Designing a minibinder for a DUF7793 domain-containing protein from Bacteroidota

Target sequence: MQTEEIKKIETDLFITSINKSGIGQMHFKDNITVDVEEQMEHLNVLKKITDNKPTPFVVTAGEGVTITKEARDNALVIEPLSPICATAVVVQNLAYRIIAEFYIKVQKPKQPYKVFTDKEKAFEWCKQFVKQTA

Starting binder sequence: GKFDFEDDEEAYAKLYDLLELLAILVENADEKDKKEINEKLKKVAEILKKGGLKEMFKMLKEIFLEFEDLFPSPAEREVFEKRMSLLN

Backbone model:
Amino acid sequence: MQTEEIKKIETDLFITSINKSGIGQMHFKDNITVDVEEQMEHLNVLKKITDNKPTPFVVTAGEGVTITKEARDNALVIEPLSPICATAVVVQNLAYRIIAEFYIKVQKPKQPYKVFTDKEKAFEWCKQFVKQTA
Amino acid sequence: GKFDFEDDEEAYAKLYDLLELLAILVENADEKDKKEINEKLKKVAEILKKGGLKEMFKMLKEIFLEFEDLFPSPAEREVFEKRMSLLN
Repeated sequence: MQTEEIKKIETDLFITSINKSGIGQMHFKDNITVDVEEQMEHLNVLKKITDNKPTPFVVTAGEGVTITKEARDNALVIEPLSPICATAVVVQNLAYRIIAEFYIKVQKPKQPYKVFTDKEKAFEWCKQFVKQTA
Repeated sequence: GKFDFEDDEEAYAKLYDLLELLAILVENADEKDKKEINEKLKKVAEILKKGGLKEMFKMLKEIFLEFEDLFPSPAEREVFEKRMSLLN
């Protein structure tokens, strides 16, 4: 369940936000290609919007999103630099679900990663990773 | 098998290629064939959970062989043939 957003940053490729519960969302816009450069630019957005505090994120995407092999490989390199502490990926297409599960098995991200078909369940799962000290 | 997918970066790249070919096949199939292919994809998802990468690779190859006549154009068939040769 999504609550009211308190911060939002929109760039050419992404819409990134934090809700009142301290859960982030990043949305990949339609018809984009994410290469390493775009990934590194988004890392800076993540650092700004979270104030570098560990934050769980729900990830959604529009249609026609492409992520290059180089960006997929680089995701593990930048994982320790990112404020993301857990990732809930919301995918409805079965082929994309298999690709996401294959990524987890092969690339073995060190942070919690889980695949959902229901956005509300993804937000609920993320609640366990939120630190409510601020 | 001949590949150790757990320790072989090239085998992983080839499996991503096979998944991309699967997306092309599904995208160009009619609704009846999409439904049938999706039923097979459910088995792939189950294999991925249980059997790991070698079983998934074998299942994907069997699916492509079973449905190779569904490619809607000669160009797409040629892409499939080229990519399958890279997996051998």

Every structure and binding outcome described here comes from computational prediction, and none has been measured.

1. Does the binder with L15->A and Y16->D represent an improvement on the starting design? No, it is predicted to be a large regression. Both positions lie in the binder's first helix, where L15 rests on target F102 and Y16 on target R72 and F102. The variant cannot be placed on the target with confidence. Shrinking the leucine and trading the ring for a charge probably removes too much nonpolar cover from F102. The starting design remains the template, the one on which new substitutions are made.

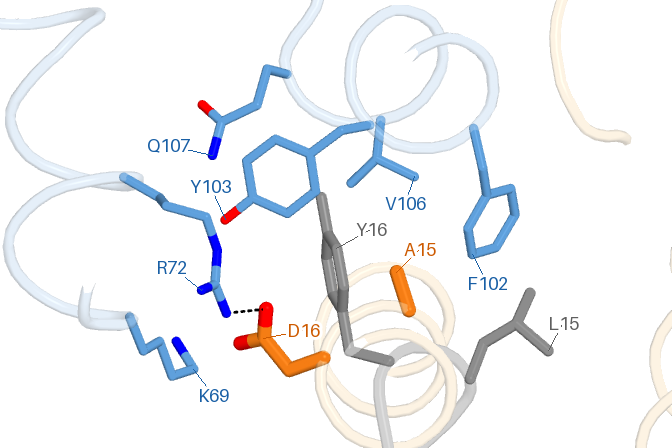
Y16->D and L15->A near target R72, F102 and Y103, with old side chains in gray, new ones in orange and target residues in blue. Here and below, any dashes link polar atoms that lie close in one sampled model; the text goes by what most predictions agree on, which may be fewer bonds.

2. Do Y16->L and L48->N impair binding? Yes, predicted binding is severely impaired, and the template stays. L48, in the binder's second helix, lies against target E101, F102 and K105, so both substitutions alter residues that touch F102. No reliable bound arrangement emerges. Leucine lacks the flat face of tyrosine and asparagine is polar, so either could be responsible.

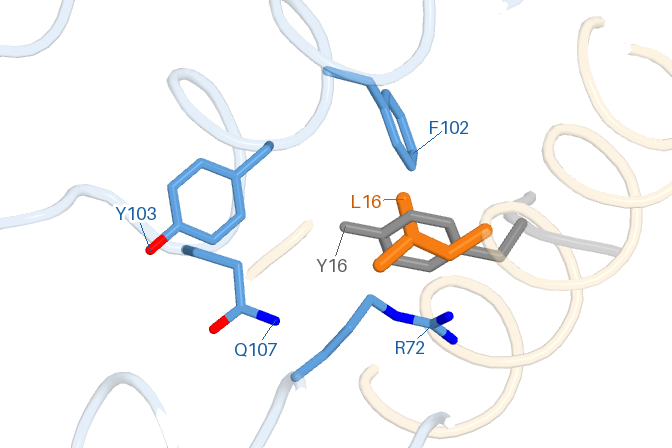
Y16->L beside target R72, F102 and Y103.

3. What verdict would you give Y16->L together with L48->V? Strongly unfavourable; predicted binding drops sharply, and neither is kept. Binder position 48 stays nonpolar this time, yet the modelled complex is again uncertain. Suspicion falls on the shared loss of the ring at binder position 16, although valine may also be too short to reach target F102.

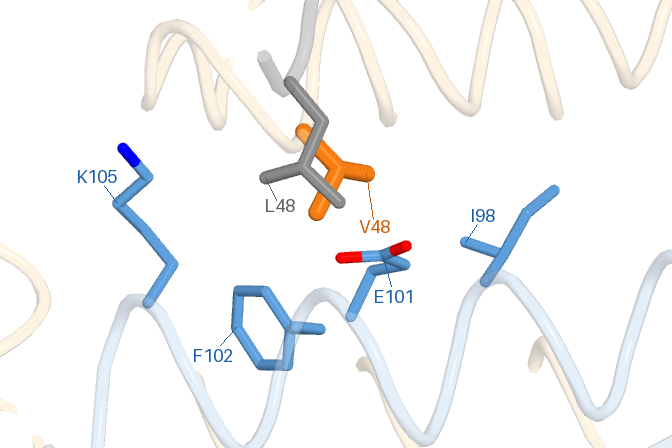
L48->V beside target I98, E101, F102 and K105.

4. Do Y16->F, L53->M and F67->L improve binding? No; it is predicted to be neither better nor worse, so the template is unchanged. Binder F16 keeps the tyrosine's contacts with target R72 and F102 and also touches I99 and Y103, which suggests that the hydroxyl is dispensable. Methionine at binder loop position 53 meets target F102 as leucine does. Position 67, in the binder's third helix, has no consistent contact in either form.

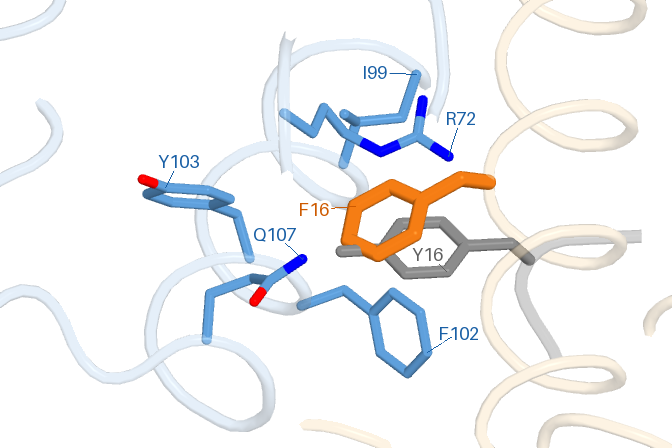
Y16->F among target R72, I99, F102 and Y103.

5. Is binding impaired by Y16->V and L19->I? Yes, heavily, according to the prediction, and both are discarded. In the template, binder L19 sits one helical turn from Y16 and touches target I99 and F102. The variant has no dependable position on the target. Besides removing the ring, it puts two side chains that branch close to the backbone into the first helix, which may suit both the helix and the packing poorly.

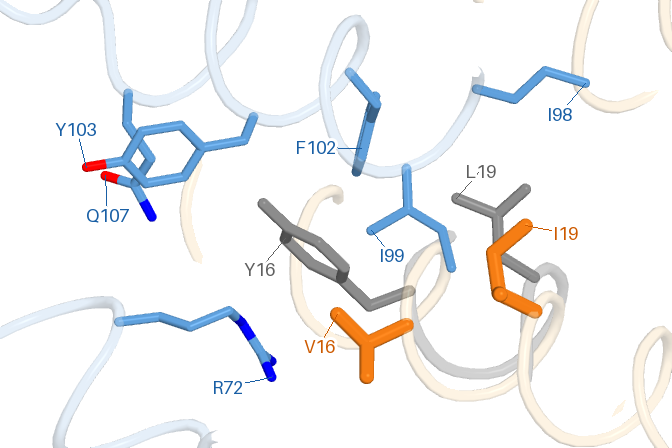
L19->I and Y16->V near target R72, I99 and F102, with the variant laid onto the earlier design's pose.

6. How would you judge Y12->N, E20->Q and L22->A? Favourably; predicted binding goes up, and this design becomes the template. All are in the binder's first helix. Y12 lies on target V106, whereas N12 meets F102. E20 has no lasting contact, but Q20 rests on target T66 and hydrogen bonds to the backbone of I67. Its amide can donate a hydrogen bond, as a carboxylate cannot, which may suit this target loop. A22 just grazes target A95, where L22 has no stable contact.

Elsewhere, binder Y16 gains target I99, V26 reaches N93, and A23 forms a backbone hydrogen bond with N93, while binder M56 leaves F102. The helix seems to settle differently, but no single substitution can be credited.

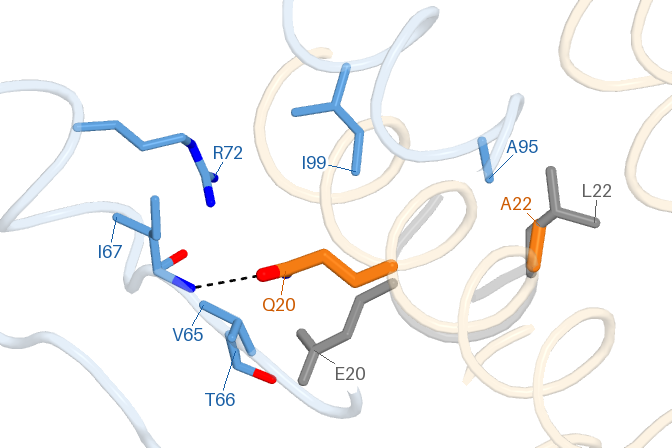
E20->Q and L22->A near target T66, I67 and A95, with the old binder laid onto the new pose.

7. Does the variant with L15->I and Y16->F represent an improvement? Yes, an improvement is predicted, and both pass into the template. Binder I15 touches target F102, as L15 does. F16 keeps the tyrosine's contacts with target R72, I99, F102 and Y103 and adds V106, plausibly because a ring without a hydroxyl suits this largely nonpolar patch. Binder E6 also gains a salt bridge to target K108, and L48 a backbone hydrogen bond to K105. Since Y16->F belongs to a neutral combination in design 4, the gain may depend on the isoleucine or on the altered template.

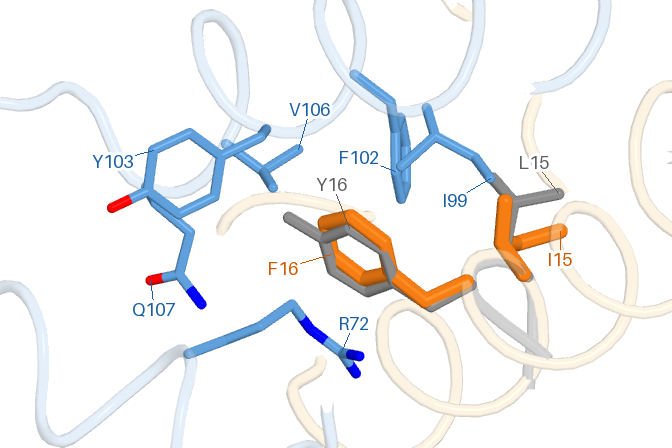
Y16->F and L15->I near target R72, I99, F102, Y103 and V106.

8. Do E9->P, K14->A and S85->E impair binding? No; predicted binding is left about intact, and with no gain the template stays. E9, in the binder's first helix, forms a salt bridge with target K69, and proline gives up that contact. Binder positions 14 and 85, in the first and fourth helices, have no regular target partner before or after. The salt bridge therefore seems to contribute little.

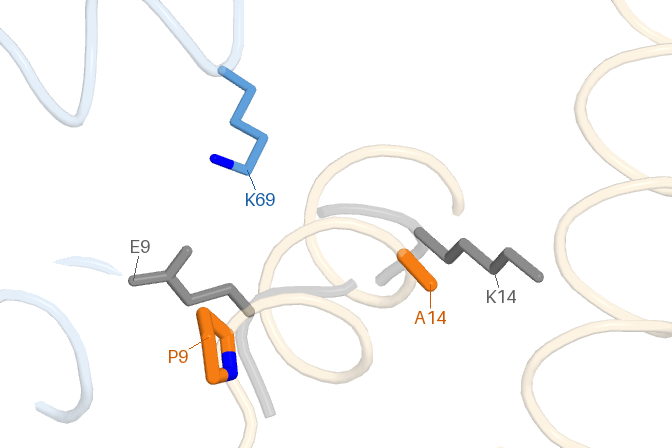
E9->P and K14->A, with target K69 drawn.

9. What is your verdict on E9->Y alone? Neutral; predicted binding is flat, and the binder keeps E9. The tyrosine lies against target K69 in place of the salt bridge. With a charge, a ring and a proline all faring alike, this position looks tolerant.

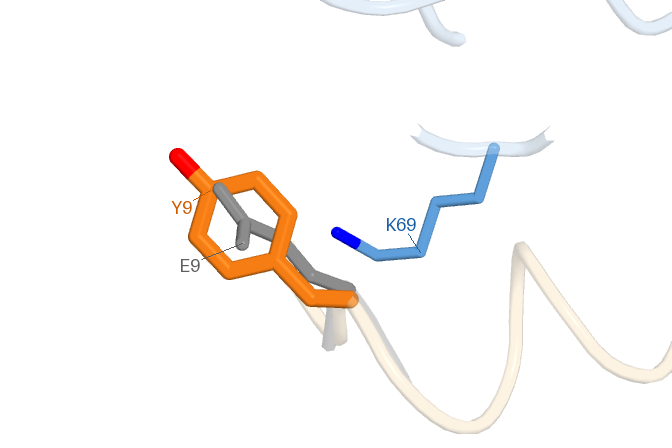
E9->Y beside target K69.

10. Are L41->Y and A45->V an improvement? No, the prediction is a regression, and neither is carried forward. Both lie in the binder's second helix. Y41 touches target L94, A95 and I98 just as L41 does, but V45 meets R97 where A45 meets I98. Binder N38 gains target L94 and L48 gains I98, while K49 comes close to the like charge of target R97. In the first helix, Q20 loses its hold on target T66 and I67, and E27 leaves E63. The added bulk may shift the binder away from those target loop residues.

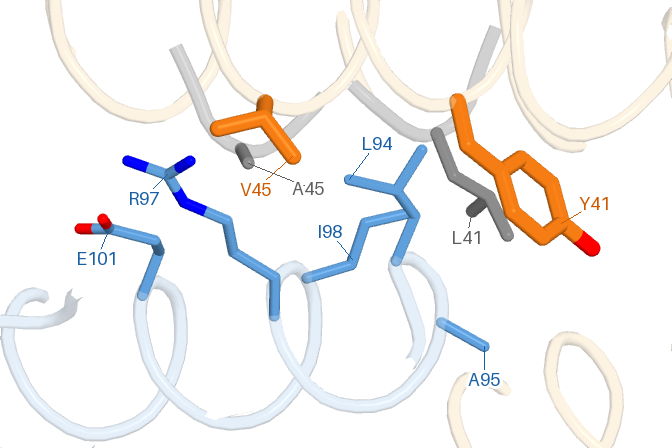
L41->Y and A45->V near target L94, A95, R97 and I98, with the old binder laid onto the new pose.

11. Does binding suffer with N12->D and A22->Y? Yes, it is predicted to suffer greatly, so the template stands. Binder D12 touches target F102 and V106 as N12 does, and Y22, like A22, only brushes target A95. The links from binder E6 to target K108 and from L48 to K105 disappear. These modest differences hardly explain so large a fall. A charge against nonpolar residues may be costly, or the tyrosine may crowd the binder's own fold.

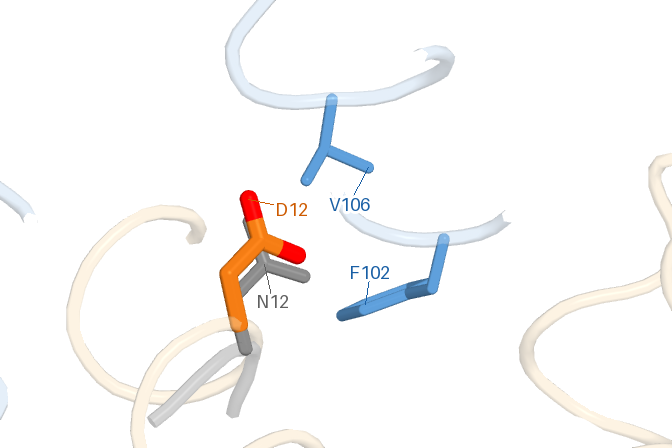
N12->D beside target F102 and V106.

12. What verdict do L53->G and M59->K deserve? Favourable; computed binding rises, and this design is the new template. Neither binder position 53, in a loop, nor 59, in the third helix, now has a persistent target contact, before or after substitution. Binder E27 gains target Y96, while the E6 and L48 links lost in design 11 vanish here too, so they appear inessential. The contacts do not account for the gain, which may arise within the binder's fold.

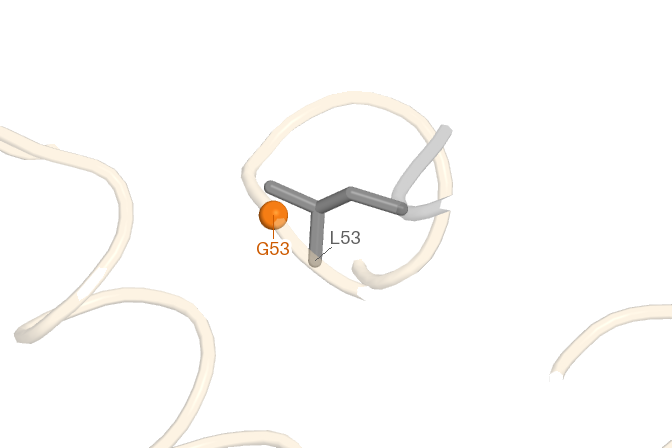
L53->G, with the old binder laid onto the new pose and no target residue near enough to be drawn.

13. Does the return to leucine, I15->L, improve binding? No, a regression is predicted, and the binder keeps I15. Both isomers touch target F102. With leucine, binder F5 gains target F102, Q20 gains I99 and A23 recovers its backbone hydrogen bond to N93, while L19 loses F102 and V44 loses I98. This mixed exchange gives no clear cause. Because the substitution is made alone, however, it shows that the prediction prefers isoleucine here, perhaps for its shape against F102.

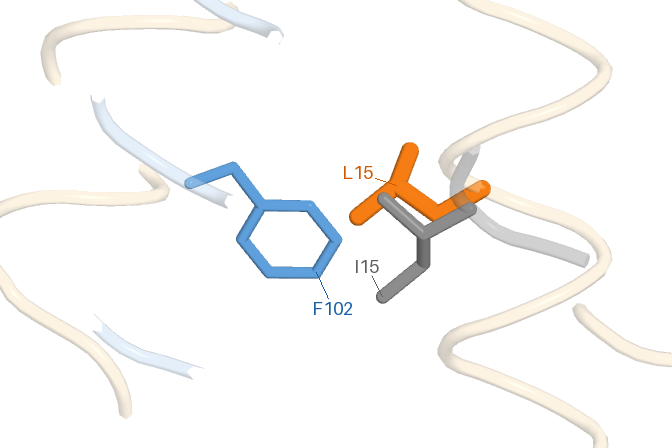
I15->L beside target F102.

14. Do F16->M, A22->D and L48->Y impair binding? Yes, predicted binding is badly impaired, and all are dropped. In the template, binder F16 lies among target R72, I99, F102, Y103 and V106, A22 skims A95, and L48 touches F102. The variant yields no trustworthy complex. As in every design without a ring at binder position 16, other substitutions cloud the cause: the charge at 22 or the bulk at 48 could also do harm.

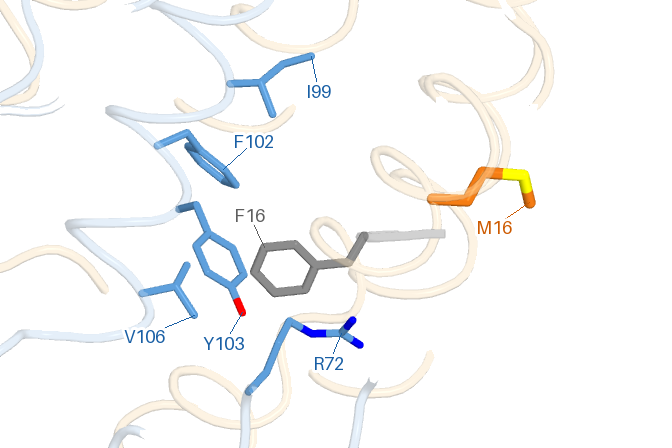
F16->M among target R72, I99, F102, Y103 and V106.

15. How would you rate N12->F? Unfavourable; modelled binding goes down, and the binder retains N12. Phenylalanine touches the same target residues, F102 and V106, while binder V44 loses target I98. A ring might seem ideal beside these nonpolar partners, but it reaches no new one and may be too bulky, a reading consistent with the replacement of Y12 in design 6.

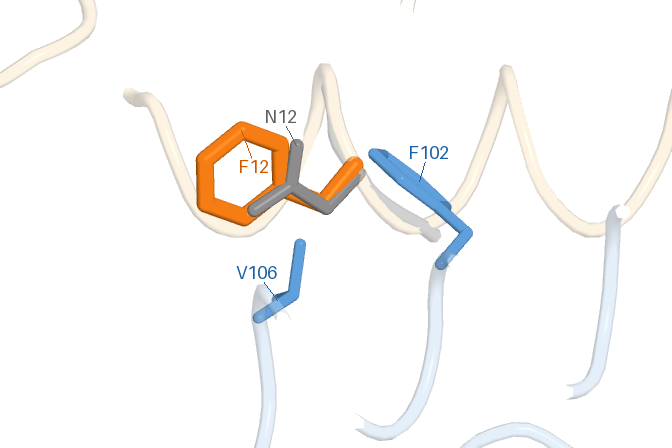
N12->F beside target F102 and V106.

16. Does E6->I represent an improvement? Yes, predicted binding improves, and the substitution is kept. E6, in the loop before the binder's first helix, makes no sustained contact in the template. Isoleucine settles against target F102, K105 and V106, probably extending the nonpolar cover over this patch. Binder E9 regains its salt bridge to target K69, and A23 its backbone hydrogen bond to N93. Binder L19 loses target F102 and V44 loses I98, so those losses alone are unlikely to explain designs 13 and 15.

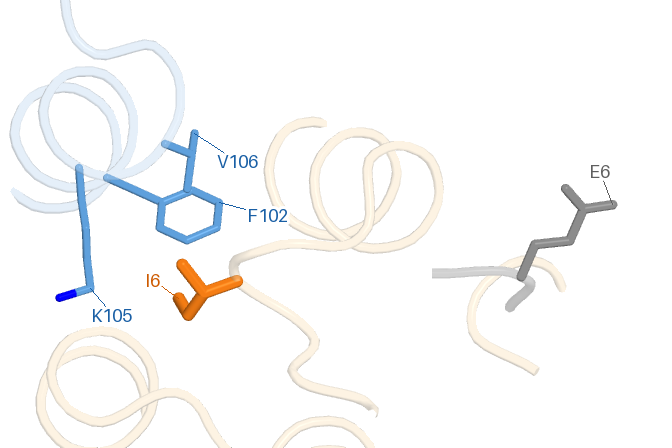
E6->I against target F102, K105 and V106, with the old binder laid onto the new pose.

Design 16 is the best overall, with a confidently modelled interface and far better predicted binding than the start. It carries E6->I, Y12->N, L15->I, Y16->F, E20->Q, L22->A, L53->G and M59->K.

Final binder sequence: GKFDFIDDEEANAKIFDLLQLAAILVENADEKDKKEINEKLKKVAEILKKGGGKEMFKKLKEIFLEFEDLFPSPAEREVFEKRMSLLN

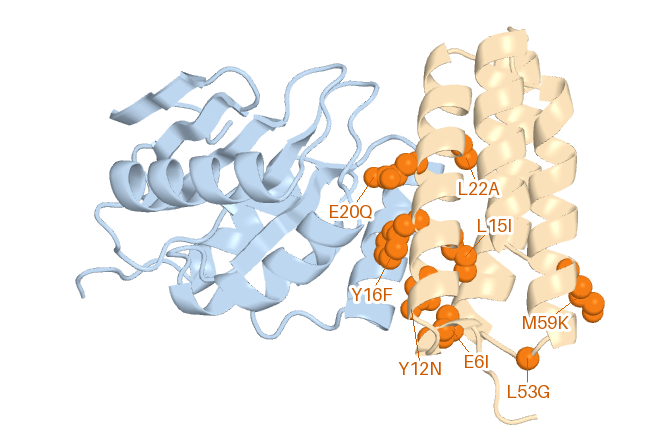
The whole final complex, with the target in pale blue, the binder in pale orange and side chains that differ from the start as orange spheres.

What, then, does this target want from a binder? The predictions favour close, mostly nonpolar packing around target I98, I99, F102 and V106. On the binder, that means a ring at 16, isoleucine at 6 and 15, and compact, neutral asparagine at 12, with L19, L41, A45 and L48 completing the surface. Around it, the favoured design hydrogen bonds through Q20 to the backbone of target I67, through A23 to N93, and through E27 to G64 and Y96. It also has glycine at 53 and lysine at 59, for reasons the contacts leave open, while position 9 accepts varied side chains.

The predictions disfavour leucine at binder position 15 and phenylalanine at 12, each tested alone. On the weaker evidence of combined substitutions, they also argue against losing the ring at 16, adding charge at 12, adding bulk or charge at 22, enlarging 41 and 45, and replacing L19 or L48.